Designing a minibinder against an Ada metal-binding domain-containing protein

The target is an Ada metal-binding domain-containing protein from Alphaproteobacteria.

Target sequence: MTKFEPQIISPDAAAEAPPTERDPRWQAVVARDRNADGQFVYAVRTTGVFCRPSCPARLAKPQNVALFDTVALAEAAGFRPCLRCHPKGRSPPRPMPS

Starting binder sequence: HLREYYAMYRRMRYMSEEEWRRYVRREIRREIRRLRRSARRVAQDFIKFLYDVIRFFRYNGLISEYEYERLLRKYDIAMDVAEDVVEEEEAAAQ

The two are predicted to dock like this:
């Protein structure tokens, strides 16, 4: 027993929202609506990753999805940014060191 | 960790997609039994490990952009498999 401070909010706790299939934001994800990018992110509980609504990756099952109005909320819940769609913005310097 | 990172890199790089699907499925199921943790936690940890491996090789300049895209394909497959395995395990636990 080593931890006296609680960990950040777990992904499970962040999933208290209404069923994803009925959330209007989910329809934007199904449509991969680029107009919704920046307005919210969706997170996948089984993988621990969050994505922009227009992410080109295979659509997750709605029962495994949590919706967050901001990147900060998704990160507070313990999710990591998608390596495909860059929901925090395109990031990296070149992978080869100089 | 480095030995395990290189071993996983080799699997991701050289296994066919069919071999990779079988490997990922088998490994997640084996870890579920070994660790006696929820299927979701085990799958999350496995996917996090792959995430960390890919970032390690990219950040340290050890792979080209082309190789990085190839690894991302295997990572995407693993996420799909993980979702399927978790669903199967949770249904069996009812």
């Amino acid at each position: 027993m080593t931890k006296f401070e609680p960990q950040i909010i777990s992904p499970d706790a962040a999933a208290e929202a209404p069923p994803t299939e009925r959330d209007p934001r989910w329809q934007a994800v199904v449509a991969r609506d680029r107009n919704a990018d920046g307005q919210f992110v969706y997170a996948v509980r089984t993988t621990g990753v969050f994505c922009r609504p227009s992410c080109p990756a295979r659509l997750a099952k709605p029962q495994n999805v949590a919706l967050f109005d901001t990147v900060a909320l998704a990160e507070a819940a313990g999710f990591r940014p998608c390596l495909r769609c860059h929901p925090k913005g395109r990031s990296p310097p070149r992978p080869m060191p100089s | 960790h480095l030995r395990e990172y290189y071993a996983m890199y080799r699997r991701m790089r050289y296994m066919s997609e069919e071999e990779w699907r079988r490997y990922v499925r088998r490994e997640i199921r084996r870890e579920i039994r070994r660790l006696r943790r929820s299927a979701r936690r085990v799958a999350q940890d496995f996917i996090k490990f792959l995430y960390d491996v890919i970032r390690f090789f990219r950040y340290n300049g050890l792979i080209s952009e082309y190789e990085y895209e190839r690894l991302l394909r295997k990572y995407d497959i693993a996420m799909d498999v993980a979702e399927d395995v978790v669903e199967e395990e949770e249904a069996a636990a009812q």

All structures and binding outcomes here are computed predictions, untested by experiment.

1. Does binding rise after the binder swaps Y59I/E65D/E69Y? No, it is predicted to fall. Originally, binder E69 on helix 4 forms a salt bridge with target R84, while Y59 only grazes target P95 and E65 has no steady partner. The variant cannot be placed reliably on the target. Losing the charge pair is a plausible cause, though the swaps are not tested separately. The starting design remains the incumbent, the best design so far.

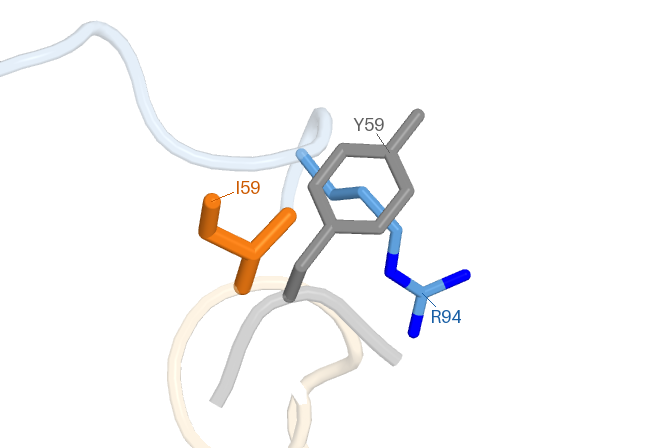
Y59I near target R94, with the old side chain gray, the new one orange and the target blue. Each close-up shows one of several predicted models, with close polar atoms joined by dashes; the description keeps to bonds found in a majority of the models.

2. Does I54V/R55M/N60W weaken or strengthen binding? Neither; predicted binding holds about steady. Binder positions 54 and 55 on helix 3 rest against target L83 both before and after, suggesting that this leucine accepts different hydrocarbon surfaces. The bulky binder W60 finds no lasting partner. New contacts elsewhere, including a salt bridge from binder D84 to target R58, bring no net benefit, and the incumbent stays.

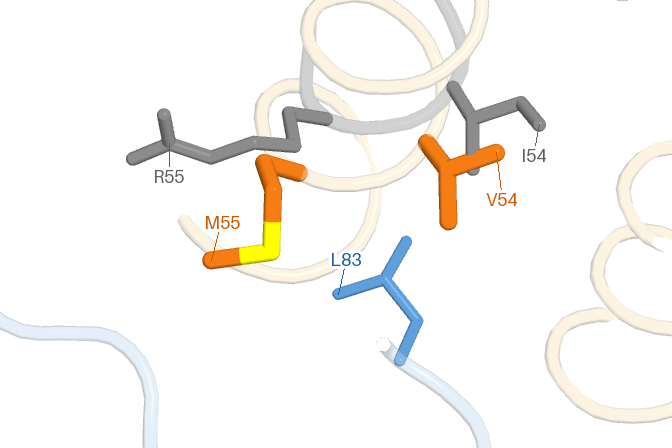
R55M and I54V beside target L83.

3. Is E87N expected to enhance or reduce affinity? It is expected to reduce it. Binder E87, late in helix 4, lies against target K61 and pairs with its positive charge. Asparagine is shorter and neutral, and the variant has no convincing bound arrangement. The starting design therefore seems to depend on this salt bridge, and the swap is dropped.

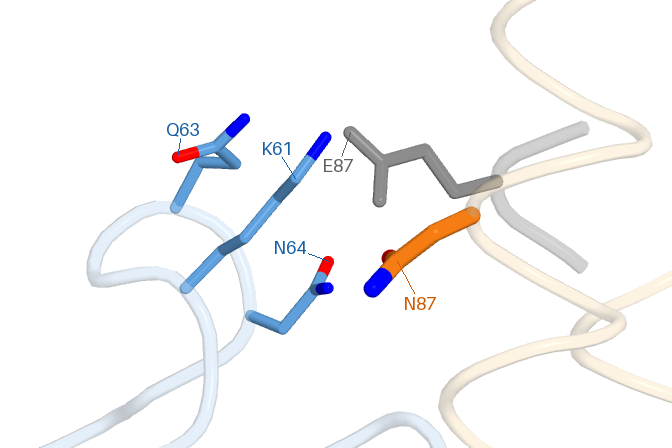
E87N with target K61, Q63 and N64.

4. Is Y59R/N60L/E87R favorable or unfavorable for binding? Unfavorable, by prediction. Binder Y59 and N60 only brush target P95, whereas E87R replaces the partner of target K61 with a like charge. Repulsion could explain why no dependable complex emerges, although the other swaps may contribute. The incumbent is unchanged.

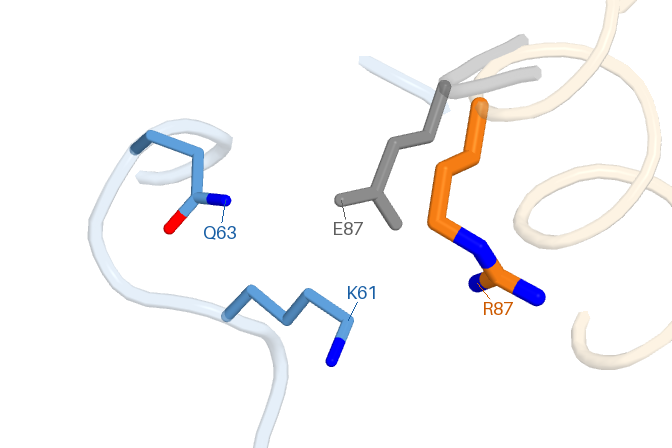
E87R with target K61 and Q63.

5. What's the binding verdict on D76Q/V86I? Strongly unfavorable: much weaker predicted binding. On helix 4, binder D76 pairs with target R84 and V86 sits against target T46. Glutamine removes a charge and isoleucine adds bulk. Either could disturb the fit, but the variant has no trustworthy pose to inspect, and neither swap is kept.

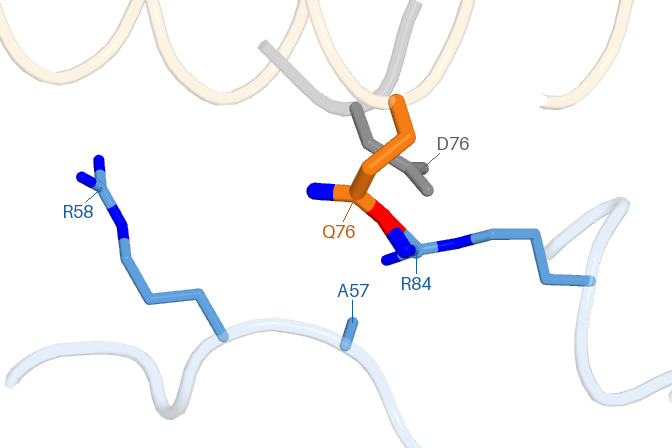
D76Q among target A57, R58 and R84.

6. Does binding rise after Y51E/R55E/E87N? Yes, it is predicted to rise. Binder Y51 on helix 3 touches target R80 and L83 and hydrogen-bonds to the backbone of target P81. E51 trades that bond for a salt bridge with target R80, and both it and E55 still touch target L83. Binder N87 loses the bridge to target K61, and E69 loses its bridge to target R84. Since E87N alone hurts, the helix 3 swaps probably compensate, perhaps because added negative charge suits this arginine-rich surface. All three enter the new incumbent.

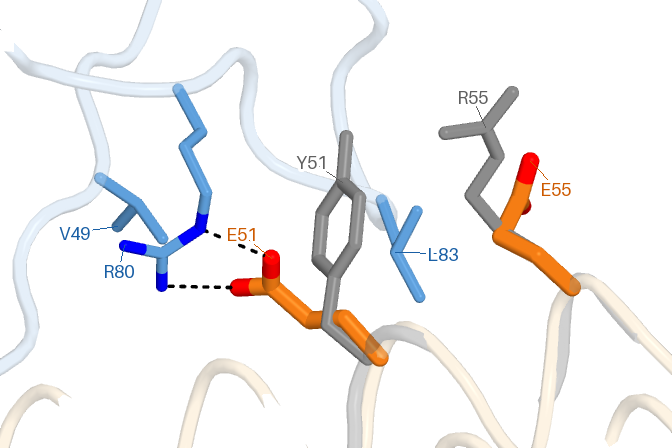
Y51E and R55E with target V49, R80 and L83, the old binder laid onto the new pose.

7. Does E51Y/E83M weaken or strengthen binding? It weakens predicted binding. Binder Y51 recovers its backbone bond but gives up the bridge to target R80. On helix 4, binder E83 pairs with target R58 and hydrogen-bonds to target N64 and the K61 backbone; methionine merely leans on target T47 and A60. The pose shifts, and new salt bridges from binder D52 and D84 apparently cannot offset these polar losses. The incumbent stands.

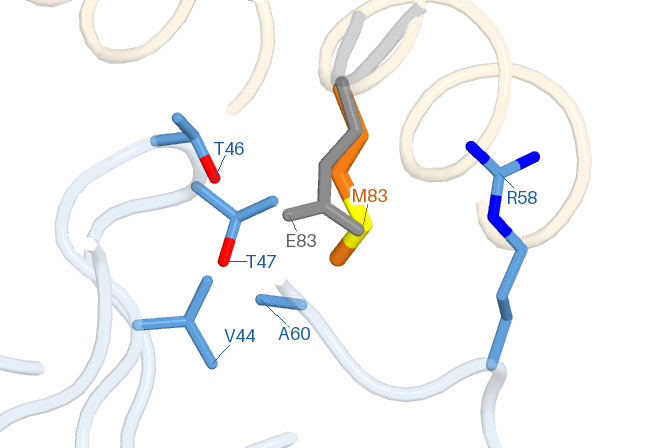
E83M with target T46, T47, R58 and A60, the old binder laid onto the new pose.

8. Is D76E expected to enhance or reduce affinity? It is expected to enhance it greatly. In the incumbent, binder D76 only skims target A57, R58 and R84. Glutamate carries the same charge one methylene farther out, settling against target A57 and forming a salt bridge with target R84. Bridges also appear from binder E69 to target R84 and from binder D84 to target R58. Better reach is the likely explanation, and E76 is carried forward.

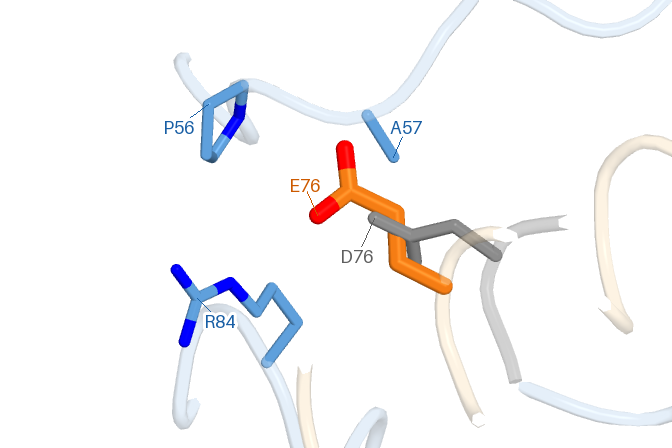
D76E with target P56, A57 and R84.

9. Is Q44L favorable or unfavorable for binding? Very unfavorable, by prediction. Binder Q44 on helix 3 hydrogen-bonds to the backbone of target R45 and touches target T47. Leucine keeps the latter contact, but its side chain cannot hydrogen-bond, and binder R40 also loses touch with target R45. The amide seems to anchor this end of the helix, so the incumbent keeps it.

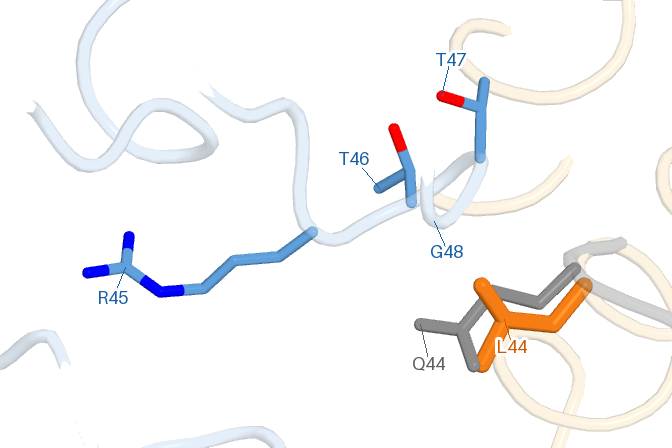
Q44L beside target R45, T46, T47 and G48.

10. What's the binding verdict on K48Y/D80P? Unfavorable: weaker predicted binding. Binder Y48 retains lysine's contact with target R80 and adds hydrogen bonds to the backbone of target G48 and G78. Binder P80 still touches target R58 but loses the backbone hydrogen bond to it. Proline also tends to distort helices, which may outweigh the added bonds, though neither swap is isolated. Both are discarded.

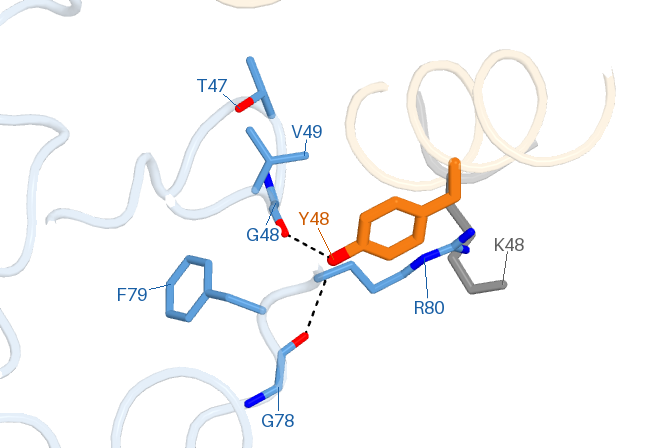
K48Y with target G48, G78, R80 and their neighbors.

11. Does binding rise after D80E? Yes, modelled binding rises. Binder E80 touches target R58 and keeps the backbone hydrogen bond, just as aspartate does, so the local contacts do not explain the gain. Elsewhere, binder R58 and Y75 gain hydrogen bonds to the backbone of target S91 and L83, respectively, while binder E83 loses its bond to target N64. Glutamate's greater preference for helices may help. This variant becomes the incumbent.

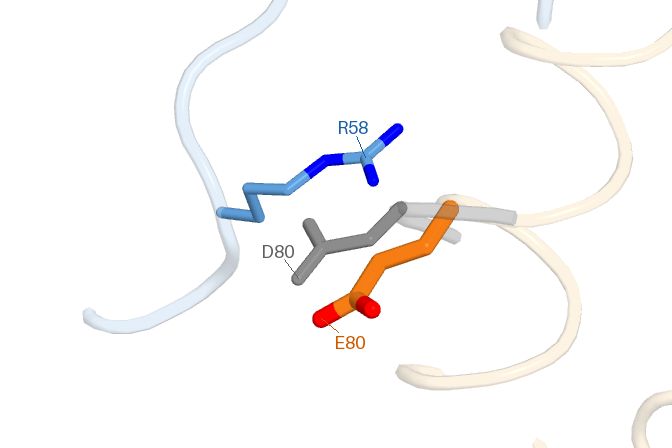
D80E beside target R58.

12. Does Y59N/E65P weaken or strengthen binding? It weakens computed binding. In the current incumbent, binder Y59 lies against target R94 with a backbone hydrogen bond, and E65 forms a salt bridge with target R90. Neither replacement holds a steady contact. Either loss could matter, as could a proline near the start of helix 4, and the swaps are dropped.

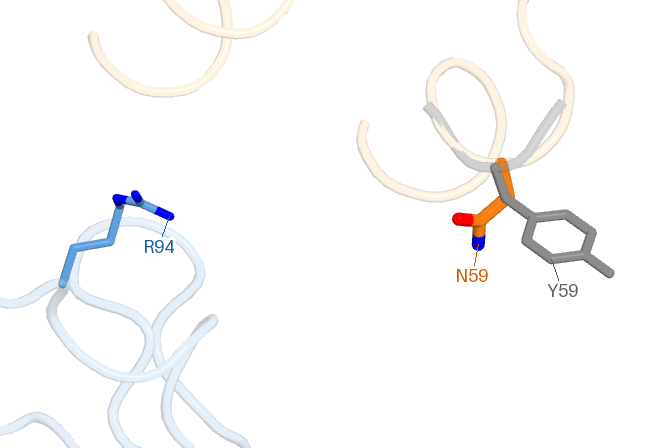
Y59N beside target R94.

13. Is Q44D expected to enhance or reduce affinity? It is expected to reduce it sharply. Binder D44 gains a salt bridge with target R80 but abandons target T47 and the backbone of target R45. Aspartate is shorter than glutamine and lacks its hydrogen-bond donor. As with leucine, the missing backbone bond looks costly, even with a charge pair in exchange. Q44 stays.

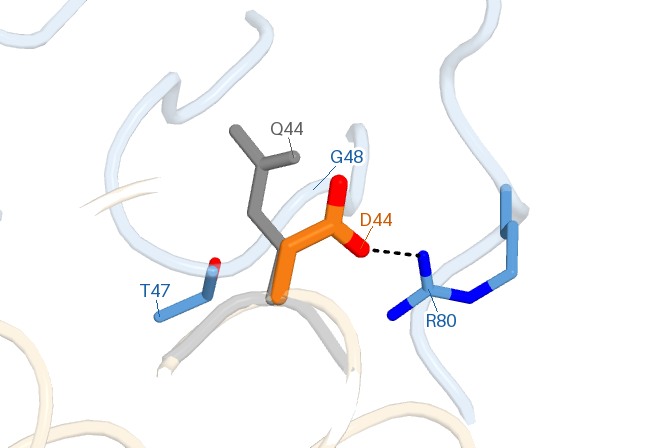
Q44D with target T47, G48 and R80, the old binder laid onto the new pose.

14. Is E76D/N87D favorable or unfavorable for binding? It is predicted to be unfavorable. Binder D76 still reaches target A57 and pairs with target R84, but no longer lies along that arginine. Binder D87 exchanges a hydrogen bond to target N64 for a bridge to target K61. Shortening position 76 is a plausible cause given trial 8, although D87 may share the blame. The incumbent holds.

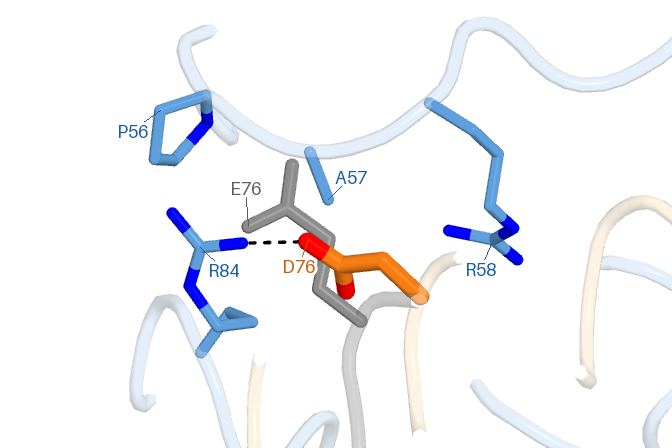
E76D with target P56, A57, R58 and R84.

15. What's the binding verdict on R58P/I63V/E65S? Unfavorable: weaker modelled binding. Binder R58 on helix 3 sits near the like charge of target R90, but also bonds to the backbone of target S91 and touches target P93. Proline loses these contacts and may bend the helix. Binder S65 loses the bridge to target R90, and loop residue V63 loses a faint contact with target M96. The effects cannot be separated, and none of the swaps is kept.

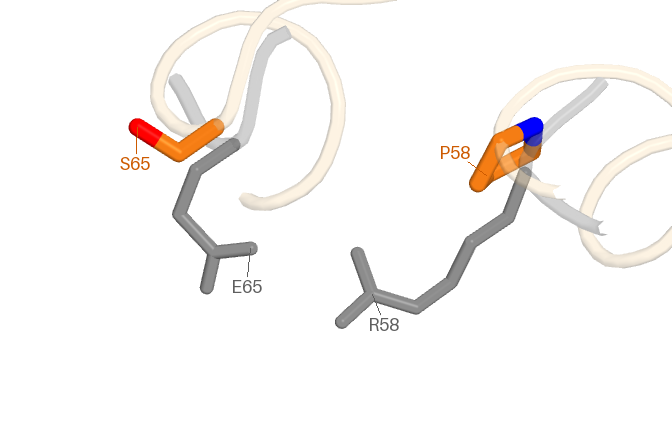
R58P and E65S, the old binder laid onto the new pose, with no target residue close enough to draw.

16. Does binding rise after Q44E/E51K/D84N? No, it is predicted to fall steeply, and no credible bound pose remains. Binder E44 lacks the amide that bonds to the backbone of target R45, K51 reverses the charge facing target R80, and N84 neutralizes a partner of target R58. Any of these could do harm, and the incumbent stays.

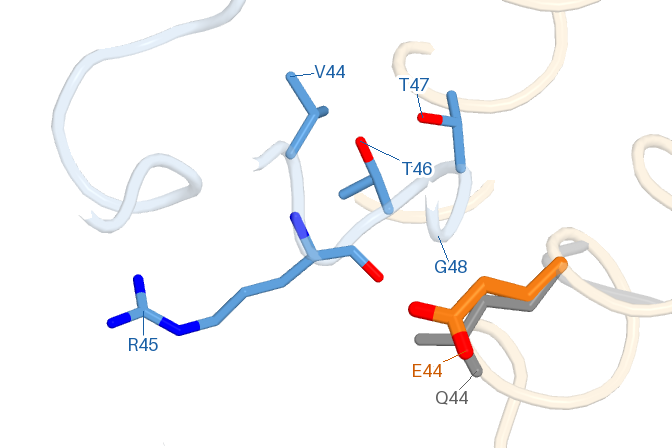
Q44E with target V44 through G48, the variant laid onto the earlier design's pose.

17. Does E76K weaken or strengthen binding? It weakens predicted binding severely. Binder E76 nestles against target A57 and pairs with target R84, whereas the lysine variant finds no reliable placement. Lysine is long but positive, so it would presumably repel that arginine. Reach seems useful here only with a complementary charge, and E76 is retained.

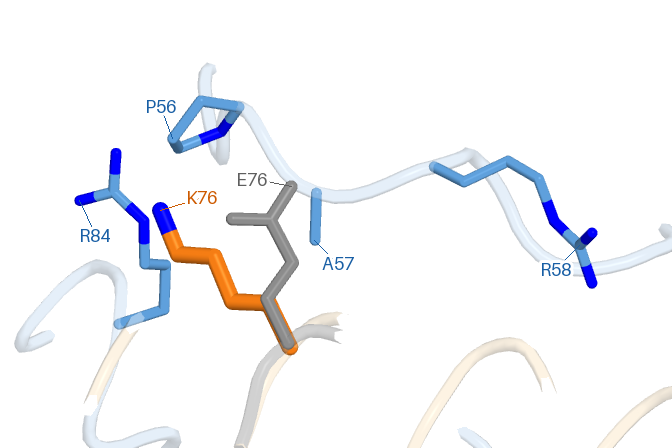
E76K with target P56, A57, R58 and R84, the variant laid onto the earlier design's pose.

18. Is V24A/Y66D expected to enhance or reduce affinity? It is expected to enhance it. Neither binder position, 24 on helix 2 or 66 on helix 4, holds a steady target contact before or after. Binder E83 regains its bond to target N64, while binder R58 loses its bond to target S91. The contacts offer no clear explanation; a subtle change in fold or overall charge may be involved. Both swaps are kept.

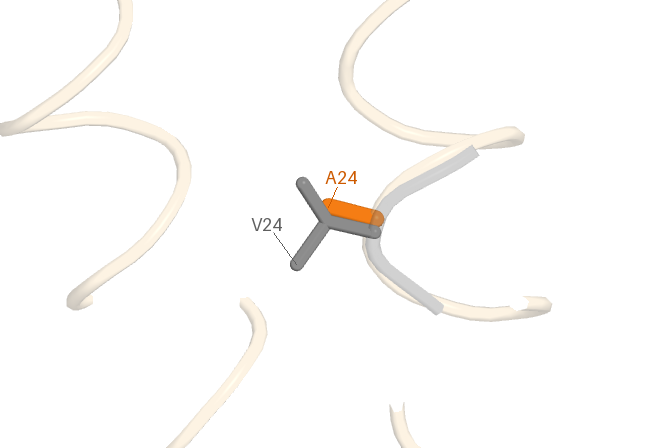
V24A, with no target residue close enough to draw.

The best design overall comes from trial 18 and carries V24A/Y51E/R55E/Y66D/D76E/D80E/E87N. Its interface is modelled with confidence, and its predicted binding is far better than that of the starting design.

Final binder sequence: HLREYYAMYRRMRYMSEEEWRRYARREIRREIRRLRRSARRVAQDFIKFLEDVIEFFRYNGLISEDEYERLLRKYEIAMEVAEDVVNEEEAAAQ

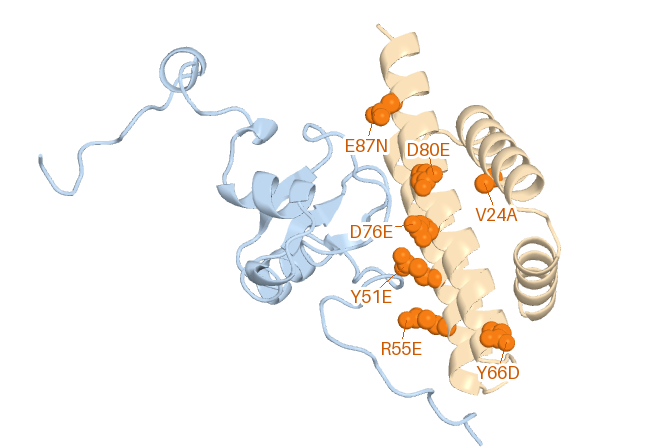
The final complex, with the target pale blue, the binder pale orange and side chains that differ from the start as orange spheres.

The predictions favor a binder that presents acidic side chains from helices 3 and 4 to the target's positively charged loops. The clearest case is glutamate at binder position 76, whose length and charge both appear to suit target R84, also a partner of binder E69. Glutamate beats aspartate at binder position 80, which joins D84 against target R58. Binder E51 pairs with target R80 and E83 hydrogen-bonds to target T46 and N64, though neither is tested alone.

Uncharged contacts appear to matter too. Binder position 44 favors glutamine, whose amide can bond to the backbone of target R45. Binder I47 and M79 cover target T47, while I54, L72 and Y75 surround target L83, where positions 54 and 55 tolerate some variation.

The predictions argue against replacing binder Q44 with leucine or an acid, and against shortening E76 or reversing its charge. Combined swaps also caution, less decisively, against positive charges at binder positions 51 and 87 and prolines in the interface helices.